The target is eukaryotic heat shock protein 70.

Target sequence: MSDHGEGPVIGIDLGMTYSCVAVWQHDHIVIIVNDQGMRTTPSYVAFTHIERLVGDAAKNQAARNPANSISDAKRLIGRRFSDPLVQSDINLWPFKIIEGPGDKPMIIVDYKGEEKHFSAEETSSMVLRMMREIAEAYLGTTVKNAVVTVPAYFNDSQRSEDGARAWDRP

Starting minibinder: EELYAEFSDKRLSAAATAALAAALRRGFRPYRFVLESPDSGRATIRLKDPDGDDERTVLFEFVRFD

Co-folded model of the target and the binder:
Amino acid sequence: MSDHGEGPVIGIDLGMTYSCVAVWQHDHIVIIVNDQGMRTTPSYVAFTHIERLVGDAAKNQAARNPANSISDAKRLIGRRFSDPLVQSDINLWPFKIIEGPGDKPMIIVDYKGEEKHFSAEETSSMVLRMMREIAEAYLGTTVKNAVVTVPAYFNDSQRSEDGARAWDRP
Amino acid sequence: EELYAEFSDKRLSAAATAALAAALRRGFRPYRFVLESPDSGRATIRLKDPDGDDERTVLFEFVRFD
């Protein structure tokens, strides 16, 4: 019996600013540290003349490379370039956004001296793959499957319009 | 404190619980998970506060890296 596609399954919080990966082992949740020993990893992707950077490395050089250091791009996922809120956000970001096919916002960067276009989904996928790699390093095996949190994860209370955040209990 | 989300697949239940814990970056103190059937690569999990008056929905997406 082979379950190559059913190997270990990890849990990832793909957050706006920081991401975190965990695994259930021996009846305990283990928060997996990255190669810097940190329990969280910046949700950043950066492009330079030499390489693509993700996580800590991307954030650490973002101030020197603002046009090619991508964060907050998850605000674009599932939205149209012509959306007034997208147009407002574009004015706040140091990286360039243009209209792509189907009115899809596309991020433009200079990567290895070439103009490259990425969707918000593609940049988020790069962070997600790094979180996978962090888990693979800890587990010592390939990981093919994950459960990932989405932005609406506390919204049952908001569906009733006056929800409270019980997570902030004293 | 135990945090557990149960699906029919035990490894998926463990992964969903891990994802929630990762989102909190600290252990959540849940009493119950009310599991709802996943829909096309997504699942909705309802959480009940130990005091019984507060319910929350956490959305999960199932991802394959192939």

All structures and binding outcomes here are computed, and none has been tested by experiment.

Problem: The starting design is the running best and has no reliable pose, so its residues have no assignable contacts. Consider A19->D in the binder's first helix. Does it raise, lower, or preserve predicted binding?

Solution: It lowers it, and the pose stays uncertain. Burying a charge where a small nonpolar side chain sat could be costly, but that is conjecture.

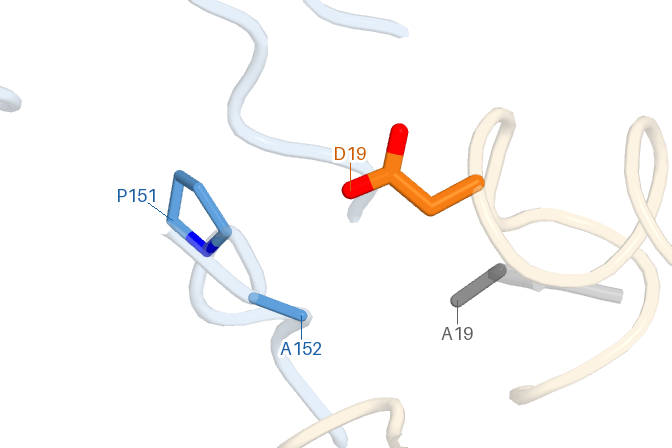
A19->D near target P151 and A152, with the old side chain gray, the new one orange and target residues blue. Only one of the repeated predictions is pictured each time, with dashes for its possible hydrogen bonds; the text goes by what most predictions agree on, which may be fewer bonds.

Problem: Would R56->V/F65->Q, in the binder's third strand and the loop after it, likely compromise its hold on the target?

Solution: Yes, the predicted hold weakens. With no trustworthy pose, neither swap can be singled out.

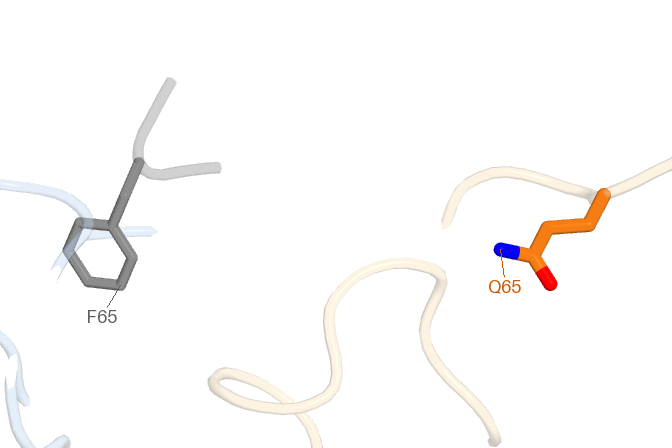
F65->Q, with no target residue near enough to draw.

Problem: Would R56->W/F60->Y, both in the third strand, be preferred over the running best?

Solution: No, the running best is predicted to bind better. The variant adds a bulky ring and a hydroxyl, but no dependable contacts emerge to explain the loss.

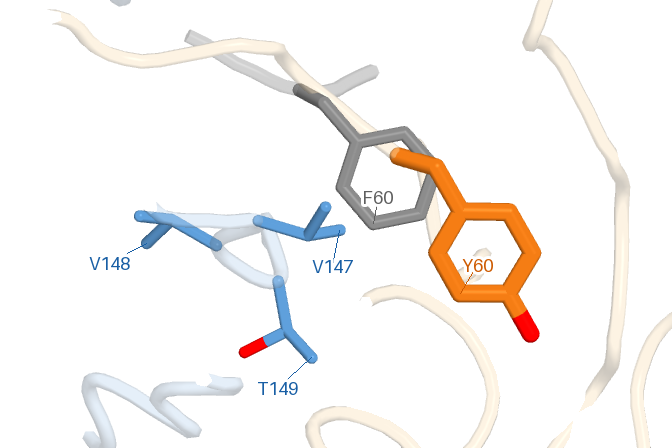
F60->Y beside target V147, V148 and T149.

Problem: Is R11->Y/R46->K, in the first helix and second strand, a neutral change?

Solution: Yes, predicted binding is about the same. Losing one positive charge and keeping the other leaves the pose unresolved.

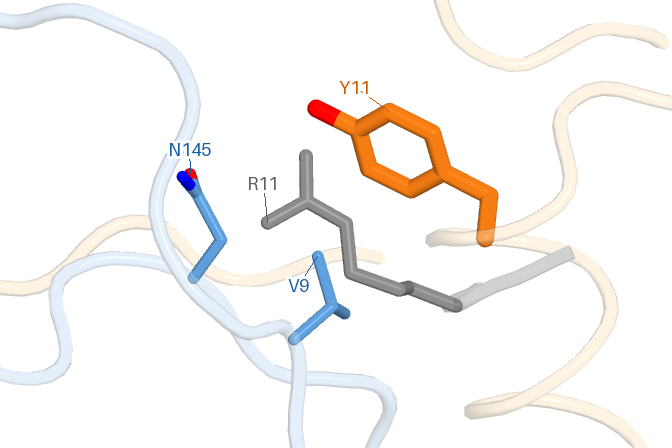
R11->Y near target V9 and N145.

Problem: Suppose someone swaps in R56->Q/R64->K along the third strand. Is that an upgrade?

Solution: No, the prediction is more of a wash. Both positions stay polar, and the binder still has no clear placement.

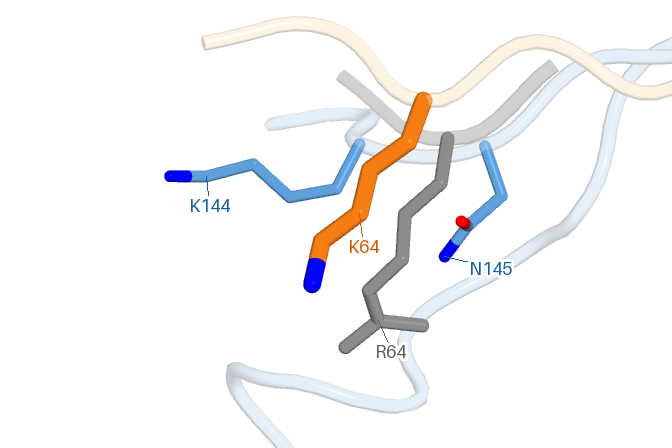
R64->K near target K144 and N145.

Problem: Consider A15->L/F65->P, in the first helix and the end loop. Does it raise, lower, or preserve binding?

Solution: It lowers predicted binding. Leucine needs more room and proline gives up a backbone hydrogen-bond donor. Either could matter, but the pose is too uncertain to tell.

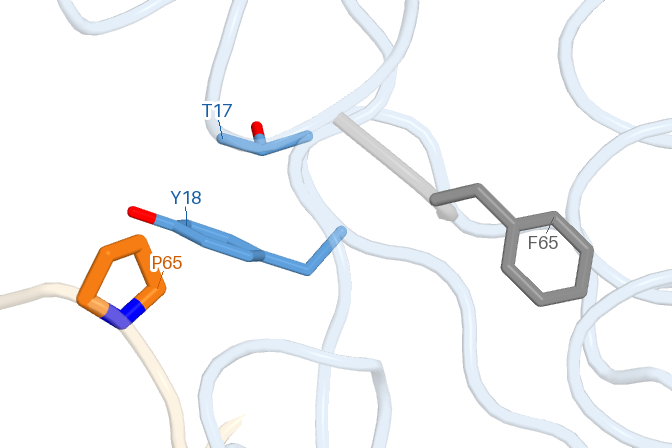
F65->P near target T17 and Y18.

Problem: Would F65->Y alone likely compromise the hold?

Solution: Yes, the modelled hold loosens. Only a hydroxyl is added, hinting that this position prefers a wholly nonpolar side chain, though no reliable pose backs that up.

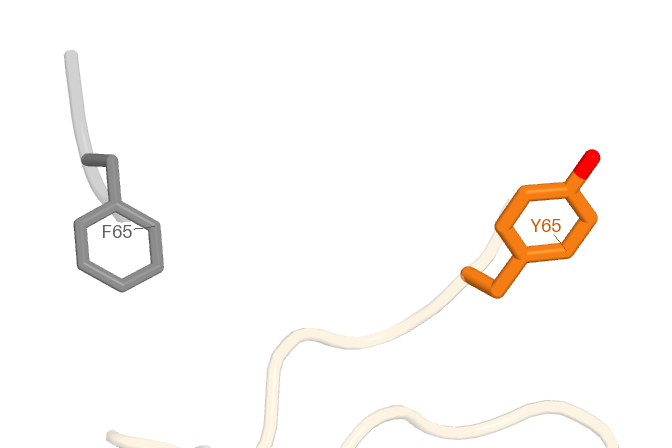
F65->Y, with no target residue within drawing range.

Problem: Would L47->F, in the second strand, be preferred over the running best?

Solution: No, neither is predicted to bind better. The larger hydrophobic group seems tolerated but settles no pose.

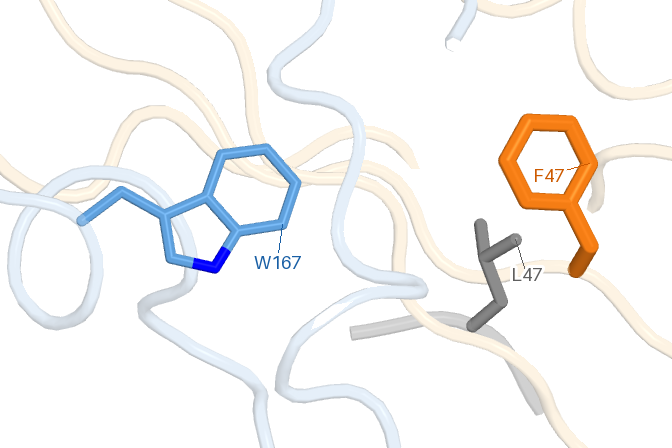
L47->F near target W167.

Problem: Is R64->I, in the third strand, neutral for binding?

Solution: No, it is predicted to be detrimental. Lysine was tolerated here as part of a pair, so a long polar side chain may suit the position, although the contacts remain unknown.

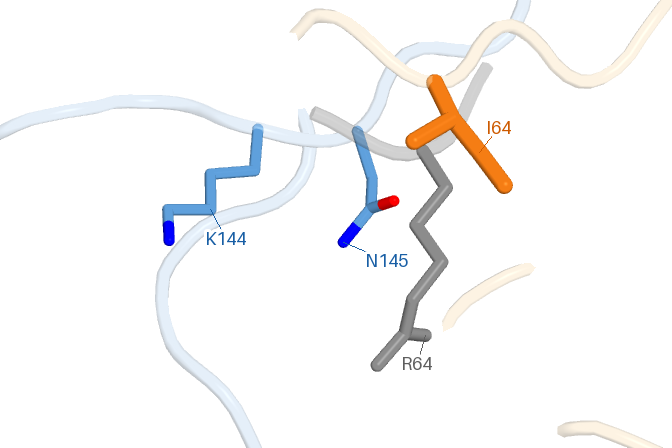
R64->I near target K144 and N145.

Problem: Suppose the third strand gets L59->I/V63->T. Is that an upgrade?

Solution: No, a predicted downgrade, again without a dependable pose. One swap moves a branch point and the other adds polarity, and their effects cannot be separated. The starting design remains the running best.

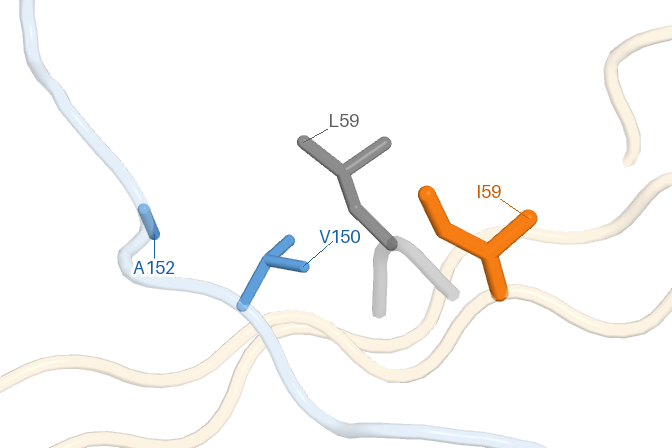
L59->I near target V150 and A152.

Problem: Consider A23->W in the first helix, where the alanine has no assignable contacts. Does it raise, lower, or preserve binding?

Solution: It raises predicted binding and becomes the running best. A credible pose appears, with the binder's third strand paired alongside the target's strand around V148 and its helix lying against nearby target residues. The tryptophan only grazes target D13, too little to explain the gain. It may instead steady the binder's fold or favor this orientation.

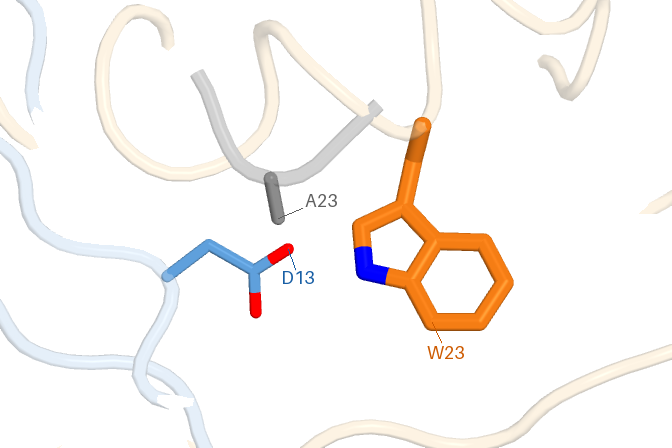
A23->W beside target D13.

Problem: Binder F60, in the pairing strand, rests on target V147 and T149. Would F60->I likely compromise the hold?

Solution: Unlikely; the predicted hold tightens, and the swap is kept. The pose shifts, and isoleucine packs on target V147 alone. Its branched shape favors strands and may fit this surface better than a ring, which would agree with the earlier setback involving tyrosine.

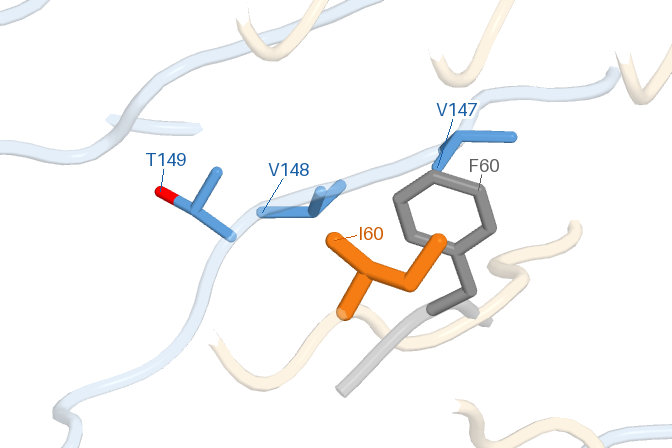
F60->I against target V147, V148 and T149.

Problem: Binder F65 nestles against target L128, R132, K144 and A146, and makes a backbone hydrogen bond with K144. Would F65->L be preferred over the running best?

Solution: No, they are about equal in the prediction, so F65 stays. In a shifted pose, leucine keeps those contacts, touches target N145 and hydrogen-bonds to target R132 through its backbone. Binder F62 moves from target V147 to N145. The site seems to accept either nonpolar side chain, whereas the earlier variants with glutamine, proline or tyrosine fared worse.

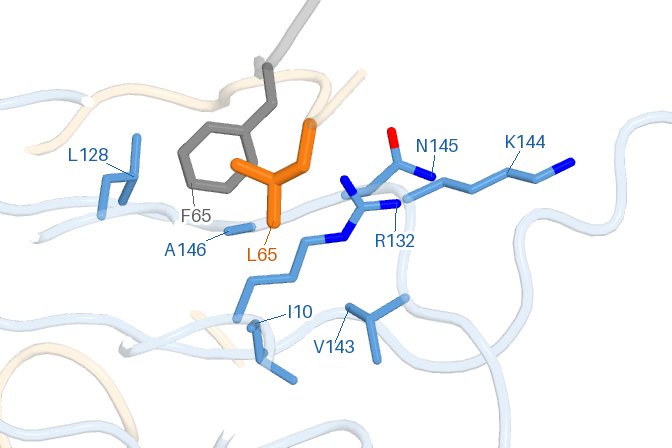
F65->L among target L128, R132, K144, N145 and A146.

Problem: Binder F62, in the pairing strand, lies on target V147. Is F62->L a neutral change?

Solution: No, it is predicted to be severely detrimental. Leucine only brushes target A146 and V147, and the pose moves. Binder I60 picks up target V148, but the helix residues A15, A18 and R25 lose target V9, V23 and I31, respectively. The ring may act as a prop that positions helix and strand together.

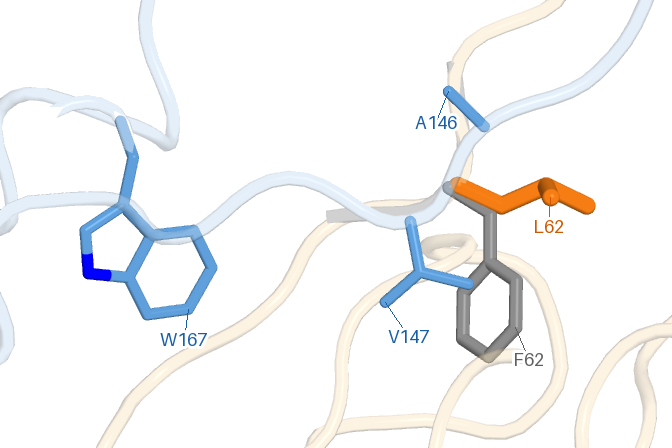
F62->L near target A146, V147 and W167.

Problem: Binder L59 and E61 both pack on target V150, and their backbones hydrogen-bond to target V150 and V148, respectively. Suppose someone swaps in L59->V/E61->Q. Is that an upgrade?

Solution: Yes, a predicted upgrade, and both swaps carry forward. Those contacts survive a shift in pose, valine also reaches target A152, and binder F62 trades target V147 for N145. Valine's taste for strands could help, as could removing a charge beside a nonpolar patch, but neither swap is tested alone.

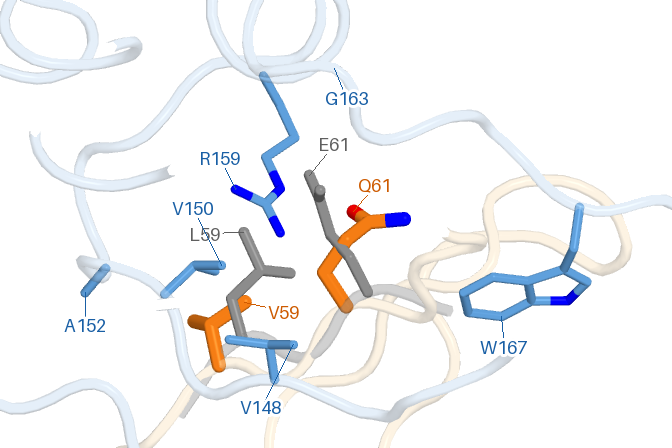
L59->V/E61->Q, with target V148, V150 and A152 among the residues drawn.

Problem: In the helix, binder A14 leans on target W24, and binder T17 on target W24 and I29. Consider A14->R/T17->L. Does it raise, lower, or preserve binding?

Solution: It raises predicted binding, giving a new running best. The pose adjusts, with arginine packing on target W24 while leucine only skims target W24 and I29. These contacts do not clearly account for the gain. Arginine can lie well against an aromatic ring, and leucine favors helices more than threonine does, so either might contribute.

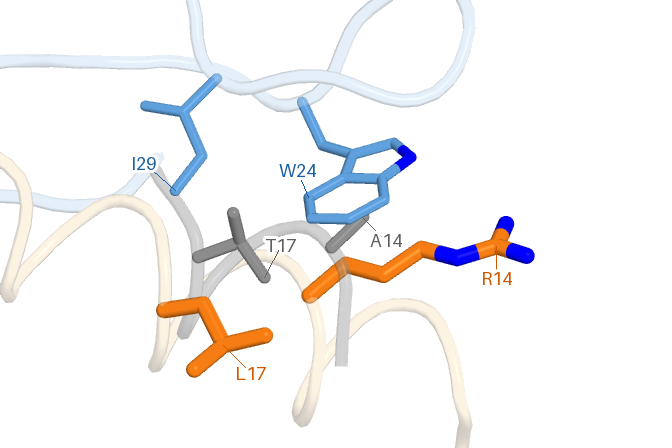
A14->R/T17->L beside target W24 and I29.

The best design overall carries A14->R/T17->L/A23->W/L59->V/F60->I/E61->Q. It has a confidently modelled interface and is predicted to bind far better than the start.

Final sequence: EELYAEFSDKRLSRAALAALAAWLRRGFRPYRFVLESPDSGRATIRLKDPDGDDERTVVIQFVRFD

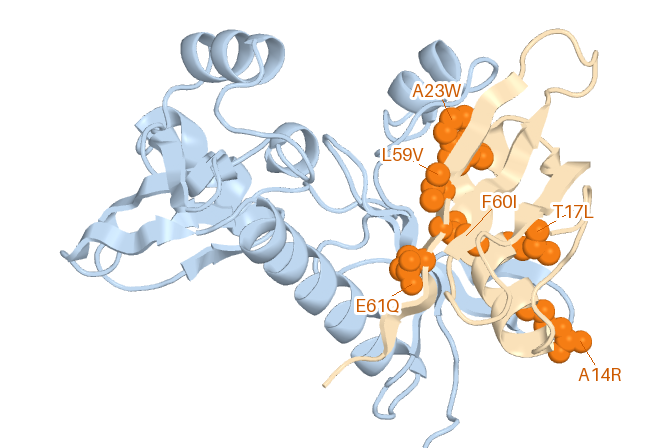
The final complex, with the target pale blue, the binder pale orange and the changed side chains as orange spheres.

The predictions favor a binder that extends the target's sheet. The backbones of binder V59, Q61, V63 and F65 pair with target V150, V148, A146 and K144, respectively. The best side chains seen along this stretch are branched and nonpolar at 59, 60 and 63, neutral glutamine at 61, and phenylalanine at 62. Binder 64 appears to want a polar group, with arginine hydrogen-bonding to target N145, and 65 takes phenylalanine or leucine against target L128 and R132.

The binder's helix supplies the other half. Its alanines at 15, 18, 19 and 21 sit close against target V9, G11, A22, V23, I31 and V147, while its R14 covers target W24. Tryptophan at binder 23 is favored despite making little direct contact.

Above all, the predictions argue against shrinking binder F62 to leucine. Less firmly, since these variants had no reliable pose, they discourage aspartate at binder 19, isoleucine at 64 and polar groups at 65.